A binder at this site on YozG, an uncharacterized helix-turn-helix transcriptional regulator from Bacillus subtilis, has to cover small nonpolar side chains while finding partners for the charged and polar groups beside them.

Target sequence: MAIIINIDVMLAKRKMSVTELSERVGITMANLSILKNGKAKAIRLSTLEAICKALECQPGDILEYRSDEDTGFVKKKYEGSTEK

Starting antibody Fv: VH: QVQLVQSGAEVKKPGSSVKVSCKASGGTSGYYNFSWVRQAPGQGLEYLGWIADLLGDAKYNEKFKGRVTITADKSTSTAYMELSSLRSEDTAVYYCARTDYTSRGSGDSEYWGQGTMVTVSS VL: DVVMTQSPLSLPVTLGQPASISCRSSQSVVESDGVTWLYWFQQRPGQSPRRLIYKVSNLDSGVPDRFSGSGSGTDFTLKISRVEAEDVGVYYCMQRLQDPITFGQGTKLEIK

Modelled complex:
């Protein structure tokens, strides 16, 4: 099960690149990529606050819970025109 | 308007350290980053590193990693750059710069300090 | 490191005439989303640097509109449409897409 940081919608809304977010927050591109891709084991609340401040958003705008069943497995969605 | 005032000129011996301060006056409703740049006499600009207000972590030009430490004190709006193991080639004017971001927009403003001459001589 | 190469390094100009400064980067300074991280700075004699232009072509606050920037990919140009006495100084291009941030070697503009 994964909590992910999904910043793409807010980046688009703010017309802000990933590089610009990295610069404004002071987080490396590598660490930001780790957070974005769900590979981080934890996030500091201070880091989350900094991201939200730079994107002018709430944590709920960028945090997403995805269950293992919802992580897009299998075919379910694309051959998944079928009912389940 | 933000004004940046740096600490005064310093004369240092090789092998010692110097710590330059940069105090901001005037405010922003948002957040900011401090950067440090140096200029040897008659030479161009060379980037040292920066520190972000939001996270407080510093980032460094790898050329100087291990010798430069950049810190900030939010309560006094002051940034610091400390350069250790000084060599004659570290003789330069050291500038601080500050980029201010508004909390409600994508624009920024950039301000520069007056520079601090650091002379390293044996 | 990304090497920023300016041309010319010395630029004597007659008052009222145009000036043009080239900057070439050793690698692209364009981010994958199309943003170009190329900046221009002015340093007047005895003064601190001042940002003139951010992201190729955007004039910073208080910069006269006789300054303009252009370019793409690795090739960039700063232009002054009519040089004034106050424009004397050294001009630097800078990239900040790739660490470390790097500057060009500078172009010294003088009135001849």
């Amino acid at each position: 099960m994964a909590i992910i940081i999904n910043i793409d919608v807010m980046l688009a809304k703010r017309k802000m690149s990933v590089t610009e977010l990295s610069e404004r927050v002071g987080i490396t591109m590598a660490n930001l990529s780790i957070l974005k891709n769900g590979k981080a084991k934890a996030i500091r609340l201070s880091t989350l606050e900094a991201i939200c401040k730079a994107l002018e958003c709430q944590p709920g705008d960028i945090l997403e819970y995805r269950s293992d069943e919802d992580t897009g497995f299998v075919k379910k969605k694309y051959e998944g025109s079928t009912e389940k | 308007q933000v004004q940046l005032v740096q600490s005064g000129a310093e004369v240092k011996k090789p092998g010692s350290s110097v710590k330059v301060s940069c105090k901001a006056s005037g405010g922003t409703s948002g957040y900011y980053n401090f950067s440090w740049v140096r200029q040897a006499p008659g030479q161009g600009l060379e980037y040292l590193g920066w520190i972000a207000d939001l996270l407080g972590d510093a980032k460094y030009n790898e050329k100087f990693k291990g010798r430069v430490t950049i810190t900030a004190d939010k309560s006094t709006s002051t940034a610091y750059m400390e350069l250790s193991s000084l060599r004659s080639e570290d003789t330069a004017v050291y500038y601080c710069a500050r980029t201010d971001y508004t909390s409600r927009g994508s624009g920024d403003s950039e301000y520069w300090g007056q520079g601090t001459m650091v002379t390293v001589s044996s | 490191d990304v090497v920023m190469t300016q041309s010319p390094l010395s630029l004597p100009v007659t008052l009222g005439q145009p000036a043009s400064i080239s900057c070439r980067s050793s690698q692209s300074v364009v981010e994958s989303d199309g943003v170009t991280w190329l900046y221009w700075f002015q340093q007047r004699p005895g003064q601190s640097p001042r940002r003139l232009i951010y992201k190729v072509s955007n004039l910073d606050s208080g910069v006269p509109d006789r300054f303009s920037g252009s370019g793409s990919g690795t090739d960039f140009t700063l232009k002054i449409s009519r040089v004034e006495a106050e424009d004397v100084g050294v001009y630097y291009c800078m990239q900040r897409l790739q660490d470390p941030i790097t500057f060009g070697q500078g172009t010294k503009l003088e009135i001849k």

All structures and outcomes here are computed predictions, and no binding has been measured. Numbering is sequential along each chain. Antibody residues are marked heavy or light, and all others are the target's. Each step mutates the parent sequence, the best design so far, which is replaced only when a variant ranks better.

Problem 1. Heavy Trp50 lies against Glu23 and Gly26, light Glu31 hydrogen-bonds to Ser17 and Thr19, and light Arg96 forms a salt bridge with Glu23. What do heavy Trp50Arg, light Glu31Gln and light Arg96His do?

Solution. The ranking barely moves. Heavy Arg50 finds no stable partner, but light Gln31 hydrogen-bonds to Thr19 and light His96 to Glu23. New bonds between heavy Ser103 and Glu56 may offset the losses.

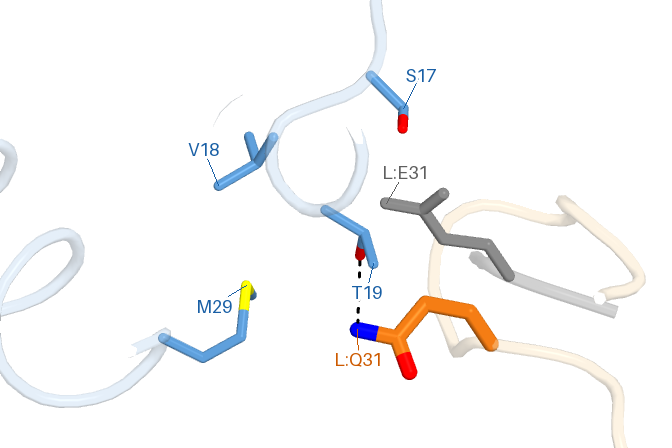
Light Glu31Gln near Ser17 and Thr19, with the old side chain gray, the new orange and the target blue. Each close-up shows one of several predicted models, with close polar atoms joined by dashes; only those that persist from model to model count as bonds in the text.

Problem 2. Light Glu31 bonds to Ser17 and Thr19, light Asp33 grazes Ser17, and light Trp37 covers Thr19 and Glu20. How do light Glu31Asn, Asp33Gln and Trp37Tyr fare?

Solution. Predicted affinity is about unchanged. Light Asn31 bonds to Thr19, light Gln33 to the Val18 backbone and light Tyr37 to Ser17, apparently an equivalent polar network.

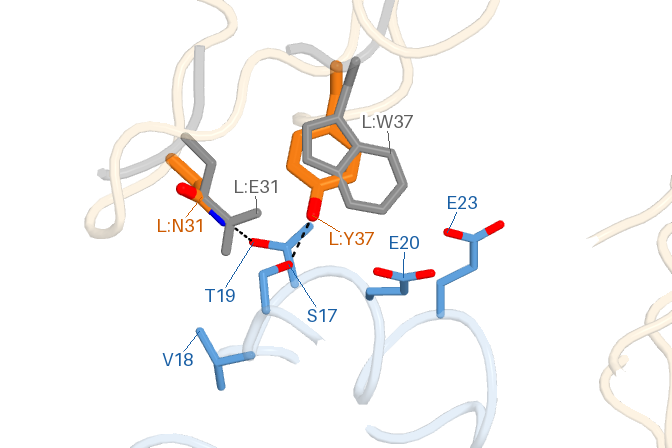
Light Glu31Asn and Trp37Tyr near Ser17, Thr19 and Glu20.

Problem 3. Heavy Ser103 brushes Glu56, heavy Ser106 has no lasting contact, and light Glu31 bonds to Ser17 and Thr19. What follows from heavy Ser103Ala, heavy Ser106Gly and light Glu31Asp?

Solution. The variant ranks better and becomes the parent sequence. Light Asp31 keeps both partners, light Asp33 bonds to the Val18 backbone, and light Trp37 reaches Glu23. The mutated heavy residues only skim the target. A shorter acid may seat the light loop better, though no mutation is isolated.

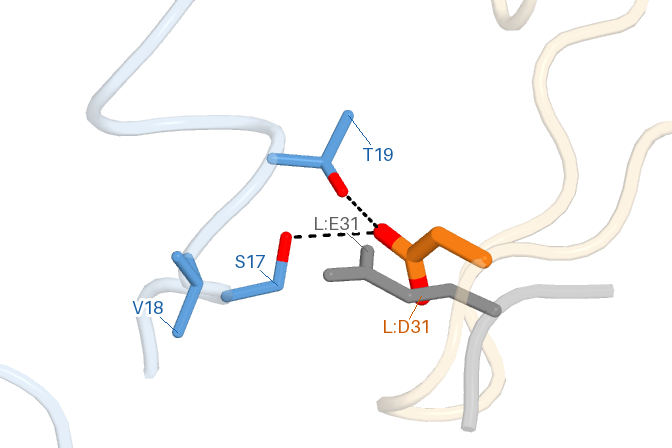
Light Glu31Asp beside Ser17, Val18 and Thr19.

Problem 4. Heavy Leu54 rests on Val25, Ala50 and Lys53, light Asp31 bonds to Ser17 and Thr19, and light Lys55 pairs with Glu20. What about heavy Leu54Ile, light Asp31Ser and light Lys55His?

Solution. Predicted affinity decreases sharply. The antibody cannot be placed reliably, so contacts offer no explanation. Altered branching or lost charges could each matter.

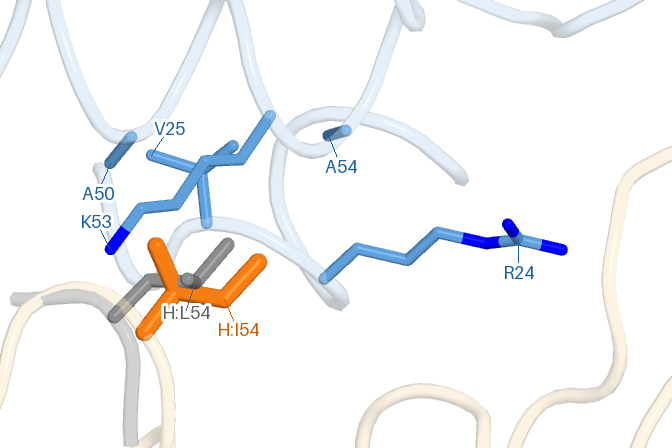
Heavy Leu54Ile near Val25, Ala50 and Lys53.

Problem 5. Heavy Arg104 pairs with Glu56 beside the like-charged Arg14, and light Trp37 covers Thr19, Glu20 and Glu23. How do heavy Arg104His and light Trp37Gln compare?

Solution. This design is inferior by the score. Heavy His104 hydrogen-bonds to Glu56, while light Gln37 bonds to Ser17 and touches Thr19 but leaves Glu20 and Glu23. Losing the broad aromatic face plausibly contributes.

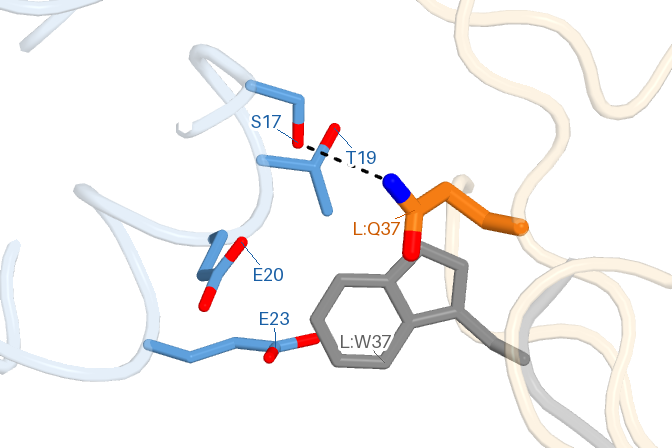
Light Trp37Gln with Ser17, Thr19, Glu20 and Glu23.

Problem 6. Heavy Tyr31 hydrogen-bonds to Arg24 and leans on it and Ala54, while heavy Gly105 grazes Arg14. What happens with heavy Tyr31Arg and Gly105Asp?

Solution. The pair ranks far worse, and no dependable complex emerges. Arginine might repel Arg24, or aspartate might strain a loop that needs glycine's flexibility.

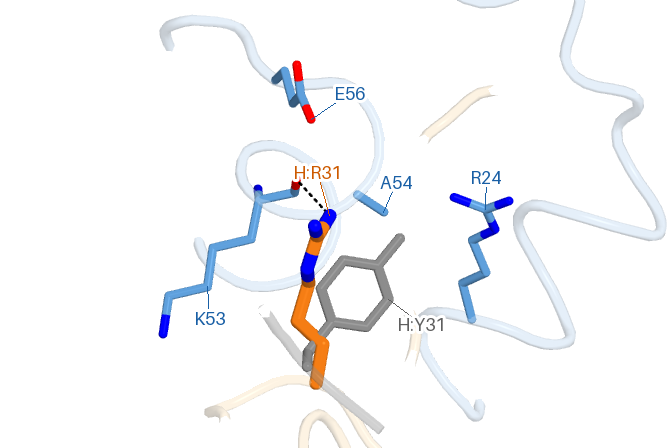
Heavy Tyr31Arg near Arg24, Lys53 and Ala54.

Problem 7. Heavy Gly30 lacks a steady partner, heavy Ala52 skims Val25 and Gly26, and light Trp37 covers Thr19, Glu20 and Glu23. What do heavy Gly30Ser, heavy Ala52Gly and light Trp37Phe do?

Solution. The result is roughly a tie. The heavy Ser30 backbone bonds to Lys53, heavy Gly52 has no stable contact, and light Phe37 still covers Thr19 and Glu20. A smaller ring seems adequate here.

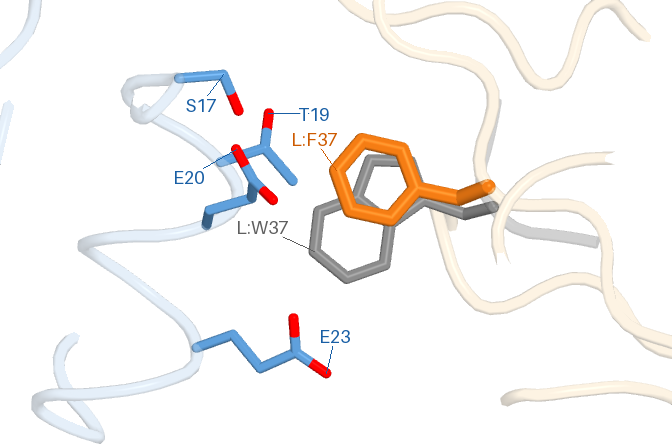
Light Trp37Phe with Thr19, Glu20 and Glu23.

Problem 8. Heavy Arg104 pairs with Glu56, and light Asp31 bonds to Ser17 and Thr19. Where do heavy Arg104Ser and light Asp31Pro lead?

Solution. The variant probably ranks worse. Heavy Ser104 hydrogen-bonds to Arg14 and Glu56, but light Pro31 merely rests on Thr19. Proline's side chain cannot hydrogen-bond, which may be the cost.

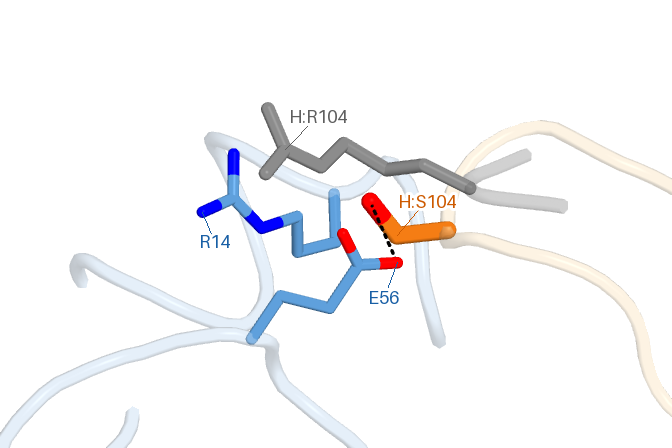
Heavy Arg104Ser beside Arg14 and Glu56.

Problem 9. Heavy Gly56 and Ala58 make no lasting contact, while heavy Arg104 pairs with Glu56. How do heavy Gly56Asp, Ala58Pro and Arg104Ser fare?

Solution. Predicted affinity stays about level. Of the new residues, only heavy Ser104 engages the target, bonding to Glu56 through its own backbone. The salt bridge looks dispensable, which casts suspicion on the light mutations in steps 5 and 8.

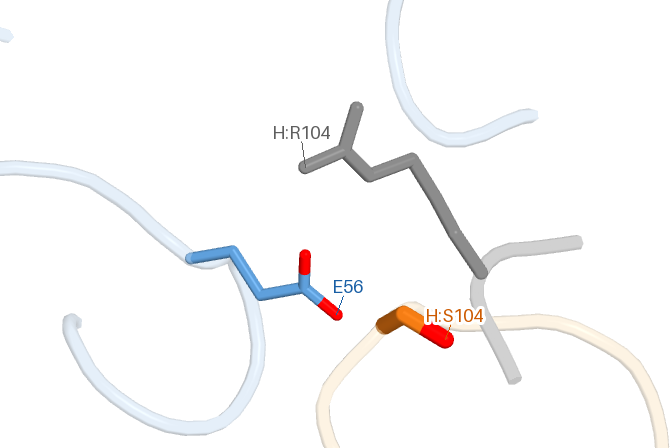
Heavy Arg104Ser near Glu56, with the old binder laid onto the new pose.

Problem 10. Heavy Phe34, heavy Gly107 and light Ile101 have no steady target contacts. What comes of heavy Phe34Val, heavy Gly107Ser and light Ile101Arg?

Solution. Predicted affinity increases, and all three mutations enter the parent sequence. Only light Arg101 reaches the target, joining light Arg96 in pairing with Glu23. Extra positive charge at this acid is a likely reason, although new heavy-chain backbone bonds to Arg24 and Glu56 may contribute.

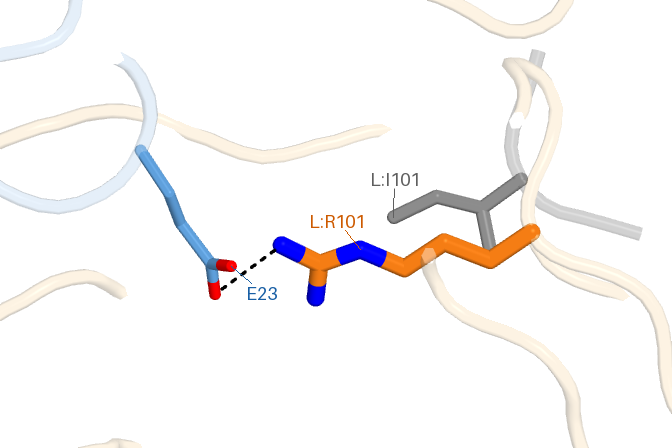
Light Ile101Arg beside Glu23.

Problem 11. Heavy Tyr101 lies against Arg24, and light Asp31 bonds to Ser17 and touches Thr19. What do heavy Tyr101Trp and light Asp31Glu do?

Solution. They are far inferior by the score. Light Glu31 is well hydrogen-bonded, but heavy Trp101 now covers Arg24 and Ala54, both of which heavy Tyr31 loses. The larger ring may crowd out that tyrosine, though the longer acid could share the blame.

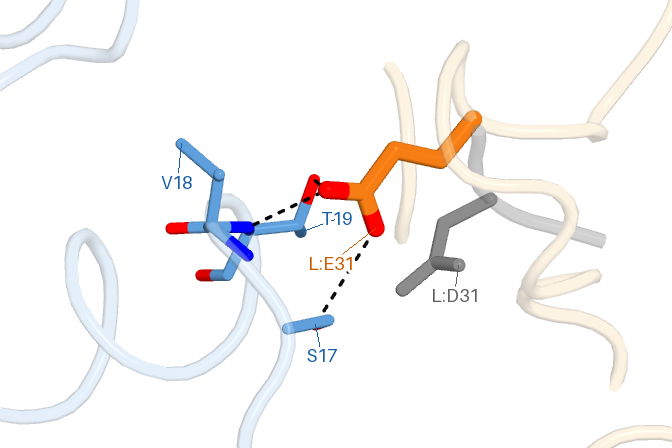
Light Asp31Glu beside Ser17, Val18 and Thr19.

Problem 12. Heavy Tyr31 holds Arg24 and Ala54, heavy Ala52 skims Val25 and Gly26, and light Trp37 covers Thr19, Glu20 and Glu23. What about heavy Tyr31Ser, heavy Ala52Gly and light Trp37Phe?

Solution. Predicted affinity decreases greatly. Heavy Ser31 scarcely reaches Arg24, while heavy Gly52 and light Phe37 behave as in step 7. Since that earlier parent sequence tolerates both, losing the tyrosine is the likeliest cause.

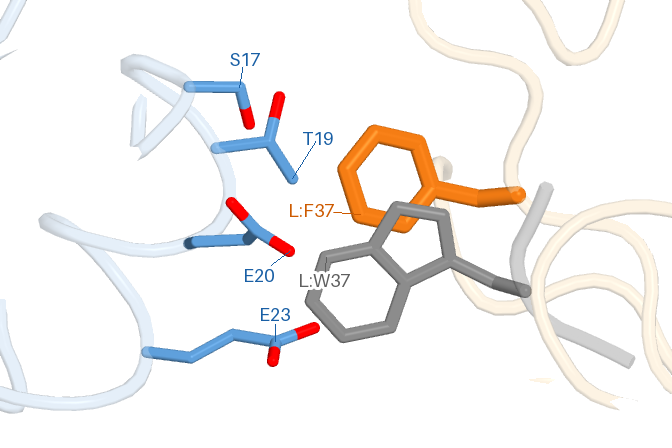
Light Trp37Phe near Ser17, Thr19, Glu20 and Glu23.

Problem 13. Heavy Val34 has no stable partner, heavy Ala103 brushes Glu56, and light Arg101 pairs with Glu23. How do the reversions heavy Val34Phe, heavy Ala103Ser and light Arg101Ile compare?

Solution. Together they rank slightly worse. Heavy Ser103 settles against Glu56, while heavy Phe34 and light Ile101 make no lasting contact. This fits a modest contribution from the lost salt bridge.

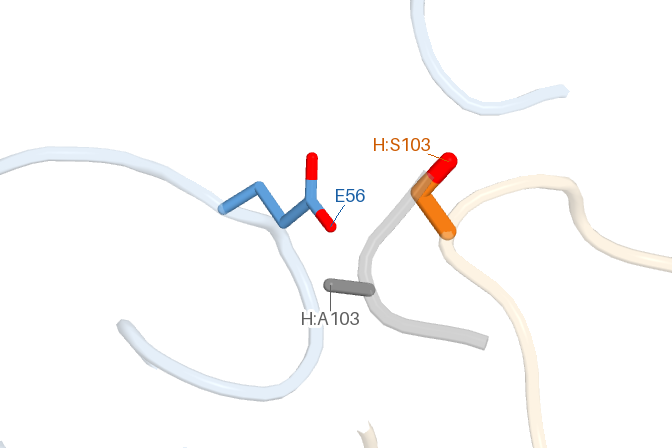
Heavy Ala103Ser near Glu56, with the old binder overlaid on the new pose.

Problem 14. Heavy Ala58 lacks a steady contact, the heavy Arg104 backbone bonds to Glu56, and light Arg101 pairs with Glu23. What follows from heavy Ala58Pro, heavy Arg104Ser and light Arg101Ile?

Solution. This variant ranks worse. Heavy Ser104 keeps the backbone bond, but light Ile101 loses Glu23. Both heavy mutations are tolerated in step 9, so the missing light arginine is again the suspect.

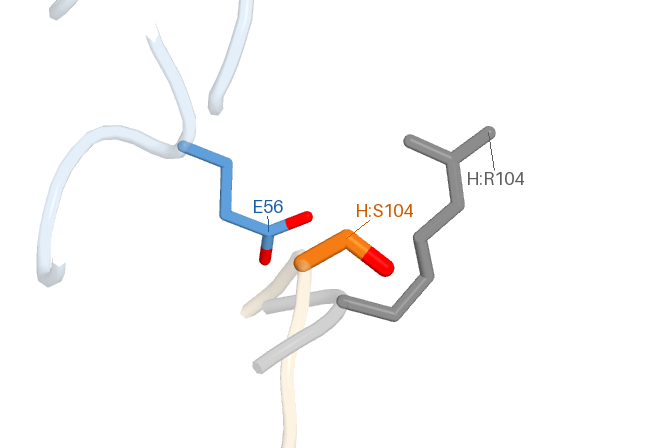
Heavy Arg104Ser beside Glu56.

Problem 15. Heavy Asp57 grazes Gly26, and light Leu59 has no regular contact. What happens with heavy Asp57Thr and light Leu59Arg?

Solution. The design is superior by the score, and both mutations are carried forward. Heavy Thr57 hydrogen-bonds to the Gly26 backbone, while light Arg59 finds no partner. A hydroxyl can donate a hydrogen bond where a carboxylate cannot, which may explain the gain, but neither mutation is tested alone.

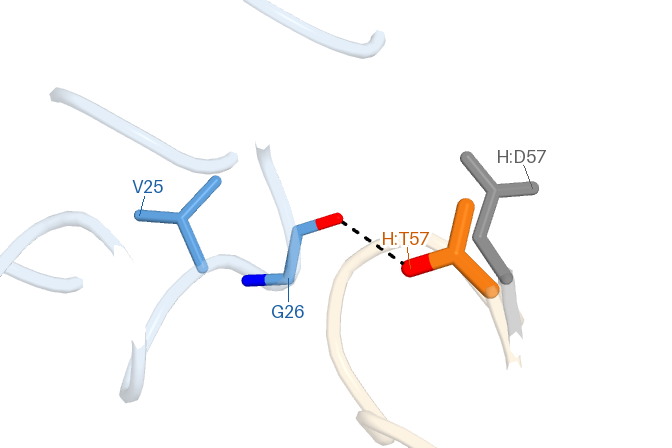
Heavy Asp57Thr near Val25 and Gly26.

Problem 16. Heavy Thr102 and Ala103 each brush Glu56. What do heavy Thr102Ser and Ala103Ser do?

Solution. The ranking is essentially unchanged. Both serines still only skim Glu56, suggesting that these small side chains matter little.

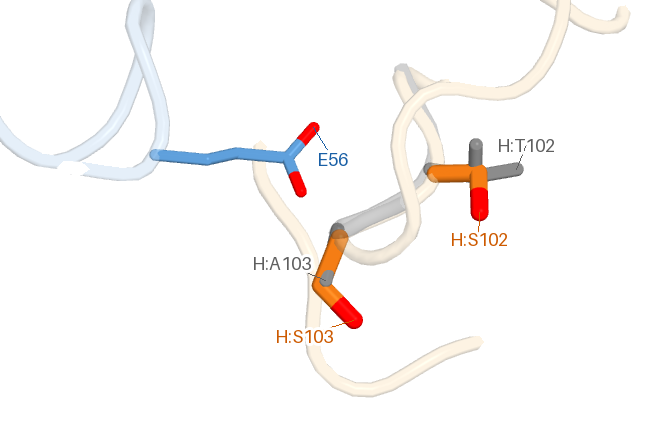
Heavy Thr102Ser and Ala103Ser near Glu56.

The best design comes from step 15 and ranks far better than the start, with a moderately confident predicted interface. It carries heavy Phe34Val, Asp57Thr, Ser103Ala, Ser106Gly and Gly107Ser, together with light Glu31Asp, Leu59Arg and Ile101Arg.

Final sequence: VH: QVQLVQSGAEVKKPGSSVKVSCKASGGTSGYYNVSWVRQAPGQGLEYLGWIADLLGTAKYNEKFKGRVTITADKSTSTAYMELSSLRSEDTAVYYCARTDYTARGGSDSEYWGQGTMVTVSS VL: DVVMTQSPLSLPVTLGQPASISCRSSQSVVDSDGVTWLYWFQQRPGQSPRRLIYKVSNRDSGVPDRFSGSGSGTDFTLKISRVEAEDVGVYYCMQRLQDPRTFGQGTKLEIK

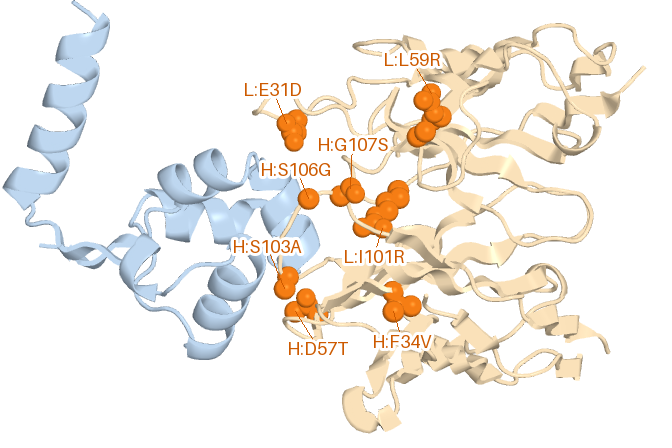
The final complex, with the target pale blue, the binder pale orange and side chains that differ from the start as orange spheres.

On the heavy chain, the predictions favor Tyr31 against the target's Arg24 and Ala54, with heavy Tyr101 alongside. Nonpolar heavy Leu54 and Leu55 cover the patch around the target's Val25 and Ala50, and a small hydroxyl side chain at heavy 57 meets the Gly26 backbone. On the light chain, they favor a short acid at position 31 for the target's Ser17 and Thr19, and an aromatic ring at light 37 over Thr19. Positive charges match the target's acids: light Lys55 for Glu20, and light Arg96 and light Arg101 for Glu23.

Because the mutations come in groups, the cautions are inferences. The predictions argue most clearly against replacing heavy Tyr31 or removing light Arg101. They also discourage enlarging heavy Tyr101, giving up the ring at light 37, changing heavy Leu54, light Asp31 and light Lys55 together, and probably putting proline at light 31.